A glutamate, met by neighbouring residues of a single antibody loop, marks a helical site on a phage major capsid protein from Candidatus Accumulibacter. The binder is an antibody Fv, with VH and VL each numbered sequentially. All structures are computed, and the effect of each mutation is inferred from those predictions rather than measured.

Target sequence, possibly a single domain: MSKHLCELQARKTTLVKEARSLTDPAASKKRDLTDEEVSAFDALRTRIDASSVAIGREAALIADENR

Starting design: VH: EVKLEESGAELVRPGASVTLSCAASGYTFTDYSIHWVKQPPVGGLEWIGTLNTGDGDTAYNQNFKGRATLTADKSSSTAYMELRSLTSEDSAVYYCTRGPRGGGRILSLSSLDYWGQGTSVTVSS VL: DIQMTQSPSSLSASLGGKVTITCQSSQDVGKMVGWYQHKPGKGPRLLIHYASKLGPDIPSRFSGSGSGRDYSFSISNLEPEDTATYYCLQLLLEQATFGAGTKLELK

Here is the predicted structure of the unmutated complex.
């Protein structure tokens, strides 16, 4: 399939892994996230959402090209 | 006392590879990441990549993807950067620096708090 | 893919004075911004992290502020030792971008 689509999906996977690196340790220690951890997570969340939009656009263009 | 001691200056030919080292002491090596930063002779600092010393996970600046490899030896608390296919544009001072890990007890998630003294790399024919 | 636009590129100031340097990010970086001092022949030095918090053993004449995409850094009561290049850095775990730097010269 598209090399560009694969690259976009890999970038999203990396961002999700980074978000997990903040939340999993806090959950393991049964503590709340710090203010800085919340800020980092919210910034990652925004980037993950943007990557999902970009993936959707690329997939739609590929579908159009295959008509 | 936290210290990052970098290896000595390198003179290399174009097309060759170099491996730089960064020996850490004074803290628990696996609690922090190690980042690498380039200082070219002209221009500003450029981030190269990061290594999670606990699990070996890495991330790279796109400008160095495929040419840089970050590794570490936990037993010696030493991080390494291999830089391959060198050109004259790679002539620079290279710093290692200590950065955050998620979920750790650290000063800040936004800080590179201790820096090595830098390793000069000169690429000439 | 985050850009950090730092200004000015250079400035000159008097001893005892105050200067302010700014950085604008291409996206909201959630205060994940630090400020660094770099002198020739030495490794960079952390001054400010999380937009406004002083690094360890950093005098309070250094300060930072900002949120979202707009960040500033100030030095008051300028001393001769403050002659250096200053950088902003956005750092979010495995993603980092330096500003282009600001050369500060004292008269």
């Amino acid at each position: 399939m598209s090399k560009h689509l694969c690259e976009l999906q890999a970038r999203k996977t990396t961002l999700v892994k980074e978000a997990r690196s903040l939340t999993d340790p806090a959950a393991s220690k049964k503590r709340d996230l710090t203010d800085e951890e919340v800020s980092a997570f919210d910034a990652l969340r925004t980037r993950i959402d943007a990557s999902s939009v970009a993936i959707g656009r690329e997939a739609a263009l590929i579908a159009d090209e295959n008509r | 006392e936290v210290k990052l001691e970098e290896s000595g200056a390198e003179l290399v030919r174009p097309g060759a590879s170099v491996t730089l080292s960064c020996a850490a002491s004074g803290y628990t090596f696996t609690d922090y990441s190690i980042h690498w930063v380039k200082q070219p002779p002209v221009g500003g600092l450029e981030w190269i990549g990061t290594l999670n010393t606990g699990d070996g996970d890495t991330a790279y600046n796109q400008n160095f993807k495929g040419r840089a490899t970050l590794t570490a030896d936990k037993s010696s608390s030493t991080a390494y950067m291999e830089l391959r296919s060198l050109t004259s544009e790679d002539s620079a001072v290279y710093y290692c620096t200590r950065g955050p890990r998620g979920g750790g007890r650290i000063l800040s998630l936004s800080s590179l708090d201790y820096w090595g003294q830098g390793t000069s790399v000169t690429v000439s024919s | 893919d985050i850009q950090m636009t730092q200004s000015p590129s250079s400035l000159s100031a008097s001893l005892g004075g105050k200067v302010t340097i700014t950085c604008q990010s291409s996206q909201d970086v959630g205060k994940m911004v630090g400020w660094y001092q770099h002198k020739p022949g030495k490794g960079p030095r952390l001054l400010i992290h999380y937009a406004s918090k002083l690094g360890p053993d950093i005098p309070s004449r250094f300060s930072g502020s900002g949120s979202g995409r707009d960040y500033s850094f100030s030095i008051s009561n300028l001393e001769p030792e403050d002659t250096a290049t200053y950088y902003c850095l956005q750092l979010l775990l495995e993603q980092a971008t330096f500003g282009a730097g600001t050369k500060l010269e004292l008269k």

The glutamate is target Glu18, which initially contacts VL Leu93, Glu94 and Gln95 in CDR-L3. VH Asp57 pairs with target Lys17, while VH Leu109 and VL Met32, Tyr50 and Leu92 lie along the target from Glu36 to Arg47. Each step is compared with the reference, the best design so far.

Upon mutation of VH isoleucine 106 to proline, VL glutamate 94 to serine and VL glutamine 95 to glutamate, the complex is predicted to form far more readily. Ser94 replaces a like charge beside target Glu18 with hydrogen bonds. Glu95 trades hydrogen bonds to target Glu18 and Arg47 for salt bridges with Arg11 and Arg47. VH 106 makes no steady contact either way. Better charge matching probably explains the gain, and all three mutations enter the reference.

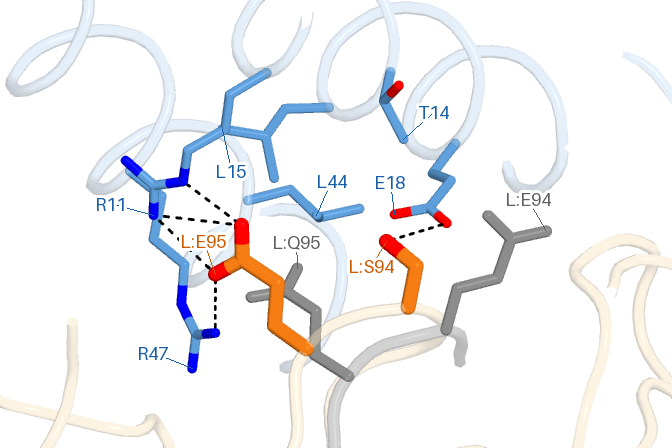
VL glutamine 95 to glutamate and glutamate 94 to serine near target Arg11, Glu18 and Arg47, with old side chains gray, new ones orange and target residues blue. Throughout, dashed lines are the polar contacts of just the one model drawn; the description keeps to bonds found in a majority of the models.

Mutating VH leucine 109 to histidine and VL glutamate 95 to threonine is expected to weaken binding greatly. No reliable complex is modelled. Leu109 had rested against target Leu22, Glu36 and Glu37, and threonine cannot reproduce the salt bridges of Glu95, so either change could be responsible.

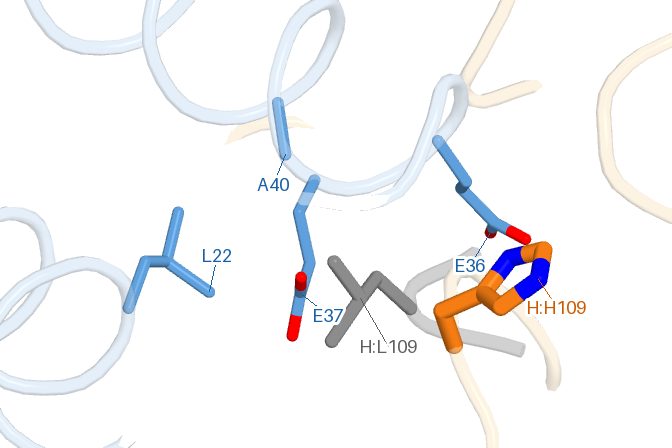
VH leucine 109 to histidine, laid onto the earlier pose, near target Leu22, Glu36 and Glu37.

With VH aspartate 57 to phenylalanine and VL leucine 92 to isoleucine, the binder likely ranks below the reference. Phe57 gives up the salt bridge to target Lys17 and lies against Thr14. Ile92, branched closer to the backbone, keeps target Leu44 and Arg47 but loses Ala40 and Ala43. Both losses may contribute.

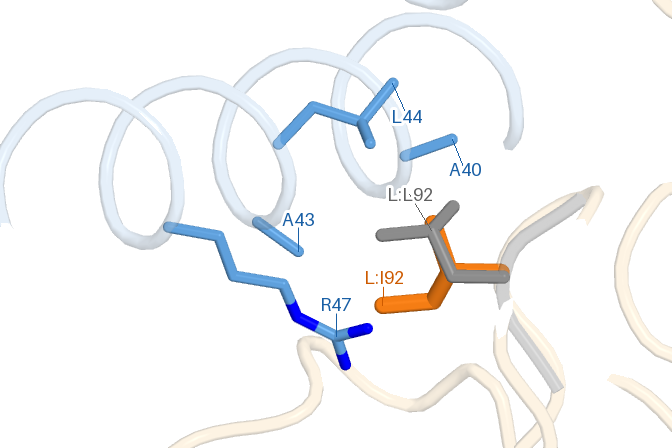
VL leucine 92 to isoleucine near target Ala40, Ala43, Leu44 and Arg47.

In predicted binding, VH serine 108 to aspartate with VL glycine 30 to histidine is an improvement. Where glycine only grazed target Ser39, His30 covers Ser39, Asp42 and Ala43. Asp108 replaces a hydrogen bond to target Glu36 with a nearby like charge, while VL Lys53 gains a salt bridge to that glutamate. The added contacts plausibly outweigh the repulsion, and both mutations are carried forward.

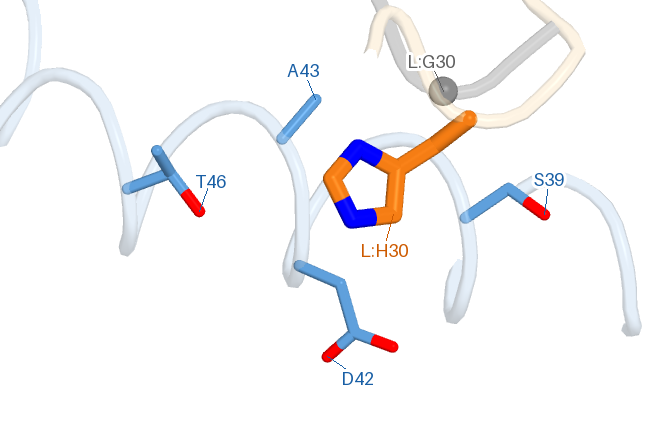
VL glycine 30 to histidine near target Ser39, Asp42 and Ala43.

The next variant carries VH aspartate 55 to proline, VL tyrosine 50 to threonine and VL lysine 53 to leucine, and is predicted to bind much more weakly. It has no dependable placement on the target. The mutations remove the charges that paired Asp55 with target Lys17 and Lys53 with target Glu36. They also remove the Tyr50 ring, which covered target Glu36 and Ser39 and hydrogen-bonded to Ser39 and the Asp35 backbone.

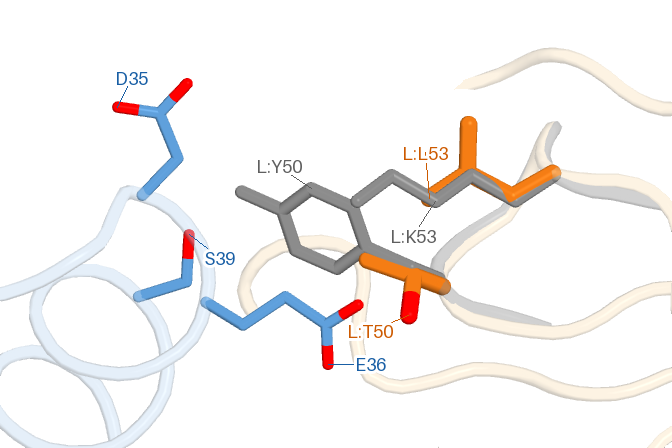
VL tyrosine 50 to threonine and lysine 53 to leucine, laid onto the earlier pose, near target Asp35, Glu36 and Ser39.

With VH serine 33 to phenylalanine and VH aspartate 108 back to serine, the modelled hold on the target tightens. Ser108 only brushes target Glu36 but removes the like charge, which may account for the gain. Phe33 makes marginal contact with target Glu18, where serine had no steady contact, and VH Asp57 gains a hydrogen bond to target Thr14. This design becomes the reference.

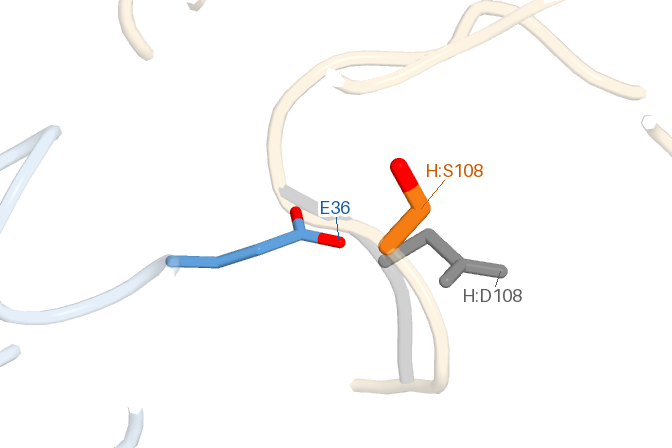
VH aspartate 108 to serine beside target Glu36.

Upon mutation of VH phenylalanine 33 to tyrosine, VL histidine 30 to glycine and VL serine 94 to phenylalanine, the complex is predicted to form less readily. Tyr33 hydrogen-bonds to target Glu18, while Phe94 exchanges serine's bond to Glu18 for packing against it and Thr14. Gly30 abandons the histidine's cover of target Ser39, Asp42 and Ala43 and its backbone hydrogen bond to Ser39. The new contacts apparently do not compensate.

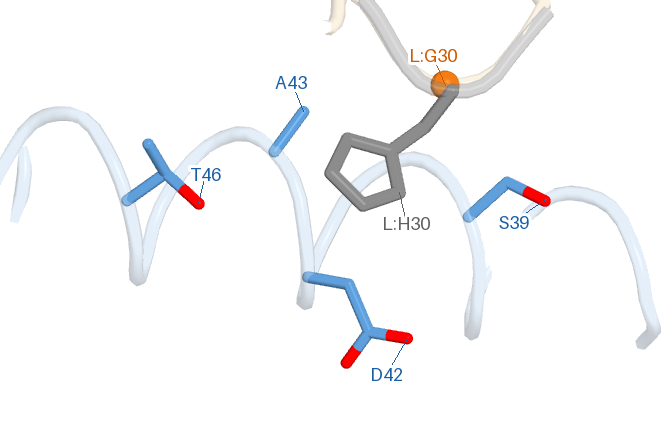
VL histidine 30 to glycine near target Ser39, Asp42 and Ala43.

Combining VL histidine 30 to glycine with VL serine 94 to isoleucine is expected to weaken binding. Ile94 lies against target Thr14 and Glu18 without a hydrogen bond. Gly30 again leaves target Asp42 and Ala43, and VL Tyr50 loses its bond to the target Asp35 backbone. The missing histidine is a plausible common cause in this step and the previous one.

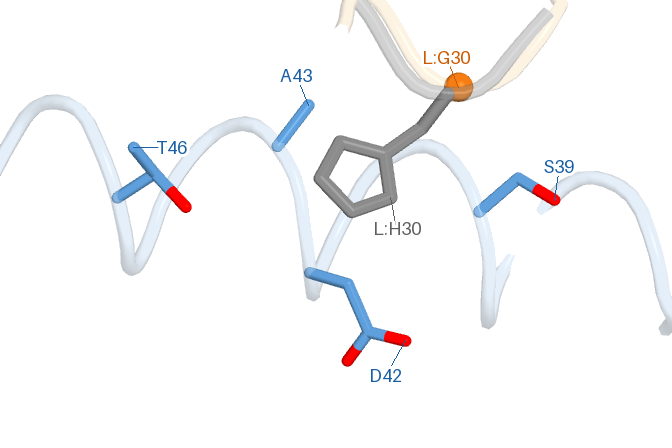
VL histidine 30 to glycine beside target Ser39, Asp42, Ala43 and Thr46.

With VH leucine 109 to phenylalanine and VL histidine 30 to leucine, the binder likely ranks far below the reference. Its position on the target is unresolved. Leucine at VL 30 may suit polar target Ser39 and Asp42 poorly, or a ring may not fit where Leu109 met target Glu36 and Glu37.

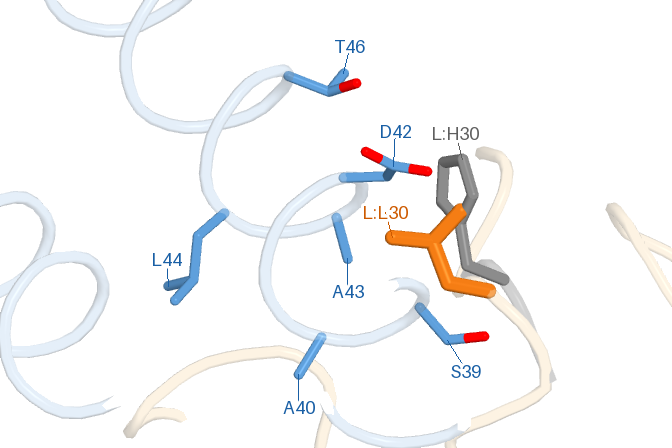
VL histidine 30 to leucine, laid onto the earlier pose, near target Ser39, Asp42 and Ala43.

In predicted binding, VH aspartate 57 to tyrosine with VL serine 94 to histidine is a large setback. His94 preserves a hydrogen bond to target Glu18, but Tyr57 makes no steady contact, forfeiting the links to target Thr14 and Lys17. Both aromatic replacements of Asp57 occur in poorer designs, suggesting that its carboxylate matters.

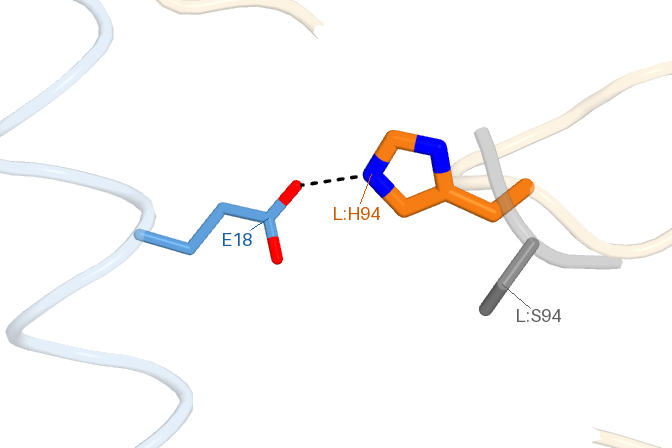
VL serine 94 to histidine beside target Glu18, with the old binder laid onto the new pose.

A variant with VL leucine 92 to valine and VL serine 94 to leucine is predicted to bind about as strongly as the reference, which is retained. Val92 loses target Ala40 but keeps Ala43, Leu44 and Arg47. Leu94 packs against target Glu18 instead of hydrogen-bonding to it, and VL Leu93 reaches target Leu22. The serine's bond therefore seems dispensable here, perhaps offset by packing.

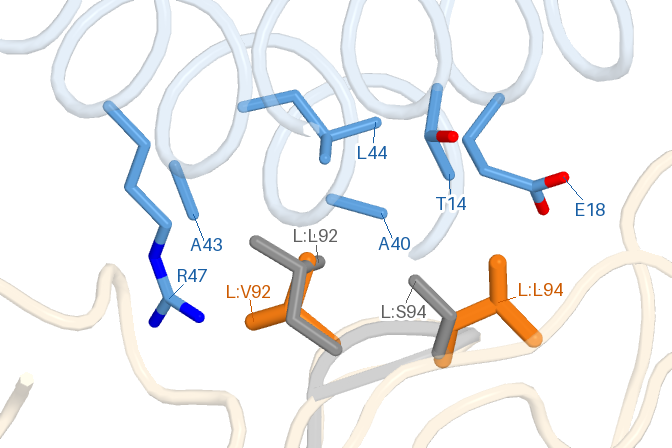
VL leucine 92 to valine and serine 94 to leucine near target Glu18, Ala43, Leu44 and Arg47.

With VH leucine 109 to phenylalanine, VH serine 110 to glycine and VL histidine 30 to glycine, the modelled hold loosens sharply. Phe109 contacts target Leu22, Glu36 and Ala40, but loses Glu37 and the backbone hydrogen bond to Glu36. Gly110 drops a faint contact with target Glu36, and Gly30 again forfeits the histidine's packing. These losses may add up along the same stretch of helix.

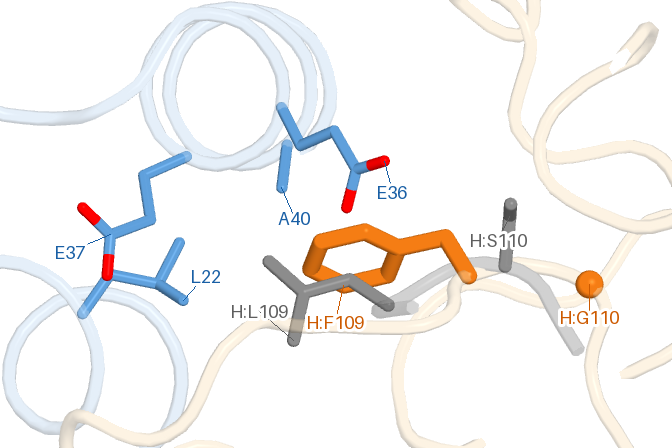
VH leucine 109 to phenylalanine and serine 110 to glycine near target Leu22, Glu36, Glu37 and Ala40.

Upon mutation of VL histidine 30 to glycine and VL serine 94 to phenylalanine, the complex is predicted to form far less readily. Gly30 only skims target Ser39, and Phe94 rests against target Thr14 and Glu18. The same pair fared less badly alongside VH Tyr33, whose hydrogen bond to Glu18 may replace the serine's. Isoleucine at VL 94 also cost less, a difference the contacts do not clearly explain.

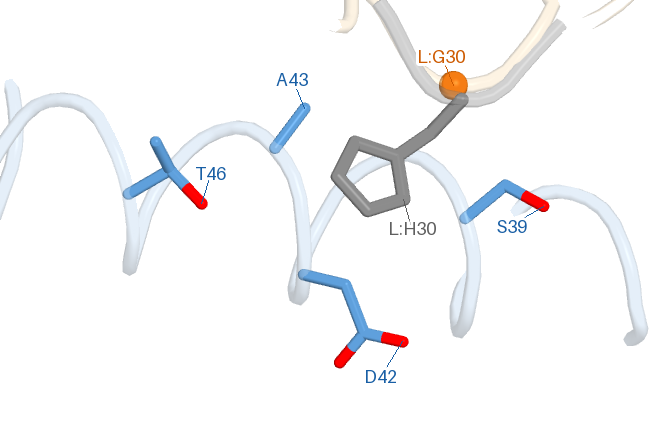
VL histidine 30 to glycine near target Ser39, Asp42, Ala43 and Thr46.

Mutating VH glycine 102 to serine, VH leucine 107 to tryptophan and VL leucine 93 to serine is expected to weaken binding greatly. Ser93 hydrogen-bonds to target Glu18 in place of packing, Ser102 remains at the fringe of target Ser21 and Leu22, and Trp107 loses a light contact with target Glu36. Hydrogen bonds also vanish from VH Asp57 to target Thr14, VH Gly103 to target Ser21 and VL His30 to target Ser39, suggesting that the binder seats differently.

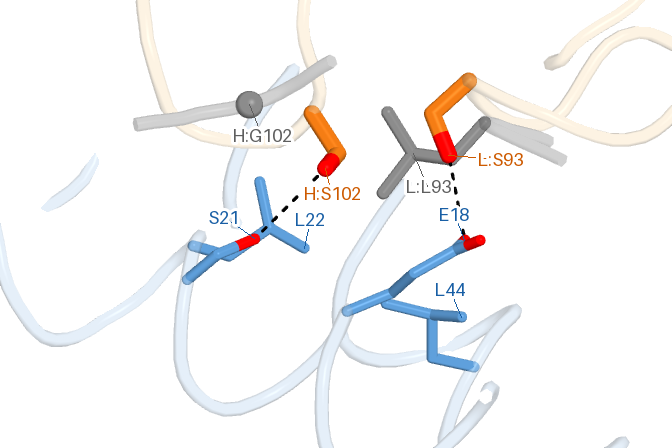
VH glycine 102 to serine and VL leucine 93 to serine near target Glu18, Ser21 and Leu22.

With VH phenylalanine 33 to methionine and VL leucine 92 to phenylalanine, the binder likely ranks far below the reference. No convincing complex emerges. Phe33 had little contact with the target, whereas Leu92 sat among target Ala40, Ala43, Leu44 and Arg47, a patch that may be too tight for a ring.

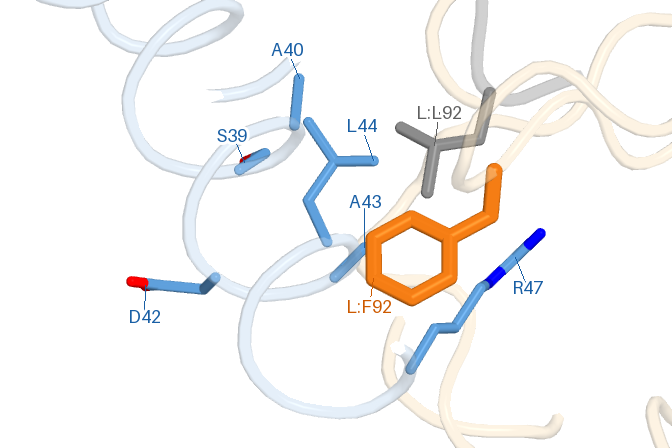
VL leucine 92 to phenylalanine, laid onto the earlier pose, near target Ala40, Ala43, Leu44 and Arg47.

In predicted binding, VH arginine 101 to glutamate with VL serine 94 to glycine is a large loss. Gly94 no longer hydrogen-bonds to target Glu18, and Glu101 loses the arginine's slight contact with target Ser21. VH Ser110 gains a bond to target Glu36, but the hydrogen bonds to target Thr14, Ser21 and Ser39 lost two steps earlier disappear again. Reversing a charge near this acidic surface may contribute.

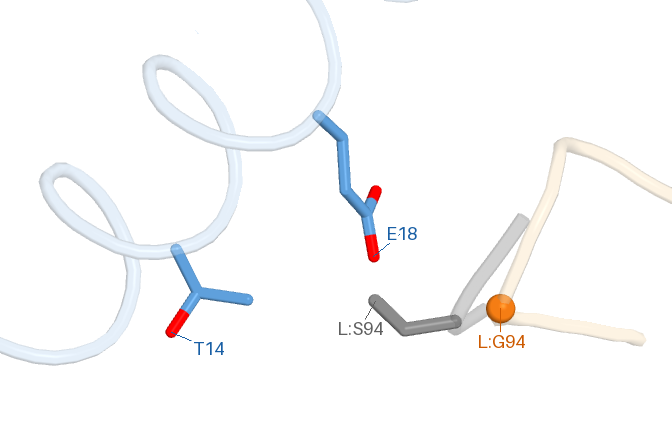
VL serine 94 to glycine near target Thr14 and Glu18.

A variant with VH leucine 107 to methionine and VL tyrosine 50 to asparagine is predicted to bind more weakly. Asn50 still touches target Glu36 but lacks the hydrogen bonds to Asp35 and Ser39, presumably because it is shorter. Met107 gives up only a marginal contact with target Glu36, making the tyrosine the likelier cause.

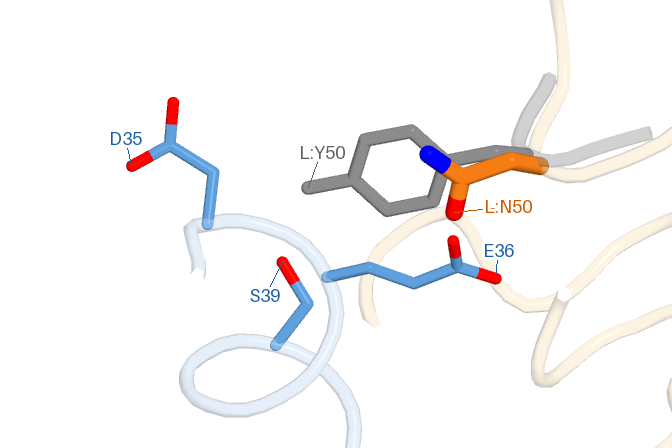
VL tyrosine 50 to asparagine near target Asp35, Glu36 and Ser39.

With VH serine 108 to histidine and VH serine 110 to lysine, the modelled hold loosens sharply. The binder cannot be placed reliably. Both serines made only glancing contact with target Glu36, so lost contacts explain little. Larger side chains may crowd CDR-H3, despite lysine's complementary charge.

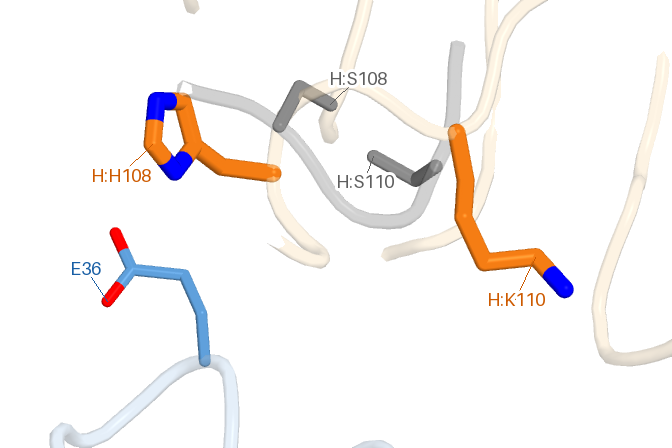
VH serine 110 to lysine and serine 108 to histidine, laid onto the earlier pose, beside target Glu36.

The best design overall is the reference from the sixth step, which carries VH Phe33 and Pro106 and VL His30, Ser94 and Glu95. It is predicted to bind far better than the starting design, with a confidently modelled interface.

Final design: VH: EVKLEESGAELVRPGASVTLSCAASGYTFTDYFIHWVKQPPVGGLEWIGTLNTGDGDTAYNQNFKGRATLTADKSSSTAYMELRSLTSEDSAVYYCTRGPRGGGRPLSLSSLDYWGQGTSVTVSS VL: DIQMTQSPSSLSASLGGKVTITCQSSQDVHKMVGWYQHKPGKGPRLLIHYASKLGPDIPSRFSGSGSGRDYSFSISNLEPEDTATYYCLQLLLSEATFGAGTKLELK

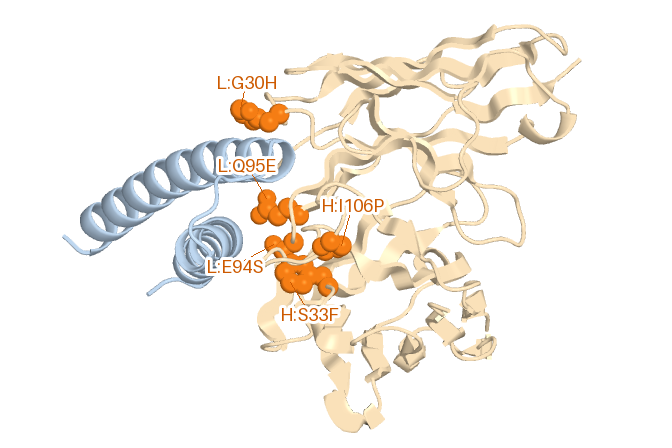
The whole final complex, with the target pale blue, the binder pale orange and side chains that differ from the start as orange spheres.

The predictions favor a binder that matches this target's charges, although mutations were made in groups and most individual roles remain inferred. They favor glutamate at VL 95 for target Arg11 and Arg47, aspartates at VH 55 and 57 for target Lys17, and lysine at VL 53 for target Glu36. Along the helix from target Asp35 to Arg47, they favor histidine at VL 30, tyrosine at VL 50, leucine at VH 109, and leucine at VL 92, where valine is tolerated alongside VL Leu94. Beside target Glu18, they favor leucine at VL 93 and an uncharged residue such as serine at VL 94. They disfavor acidic side chains at VL 94 and VH 108 that face target glutamates, glycine at VL 30, rings at VH 57, VH 109 or VL 92, and added bulk at VH 108 and 110.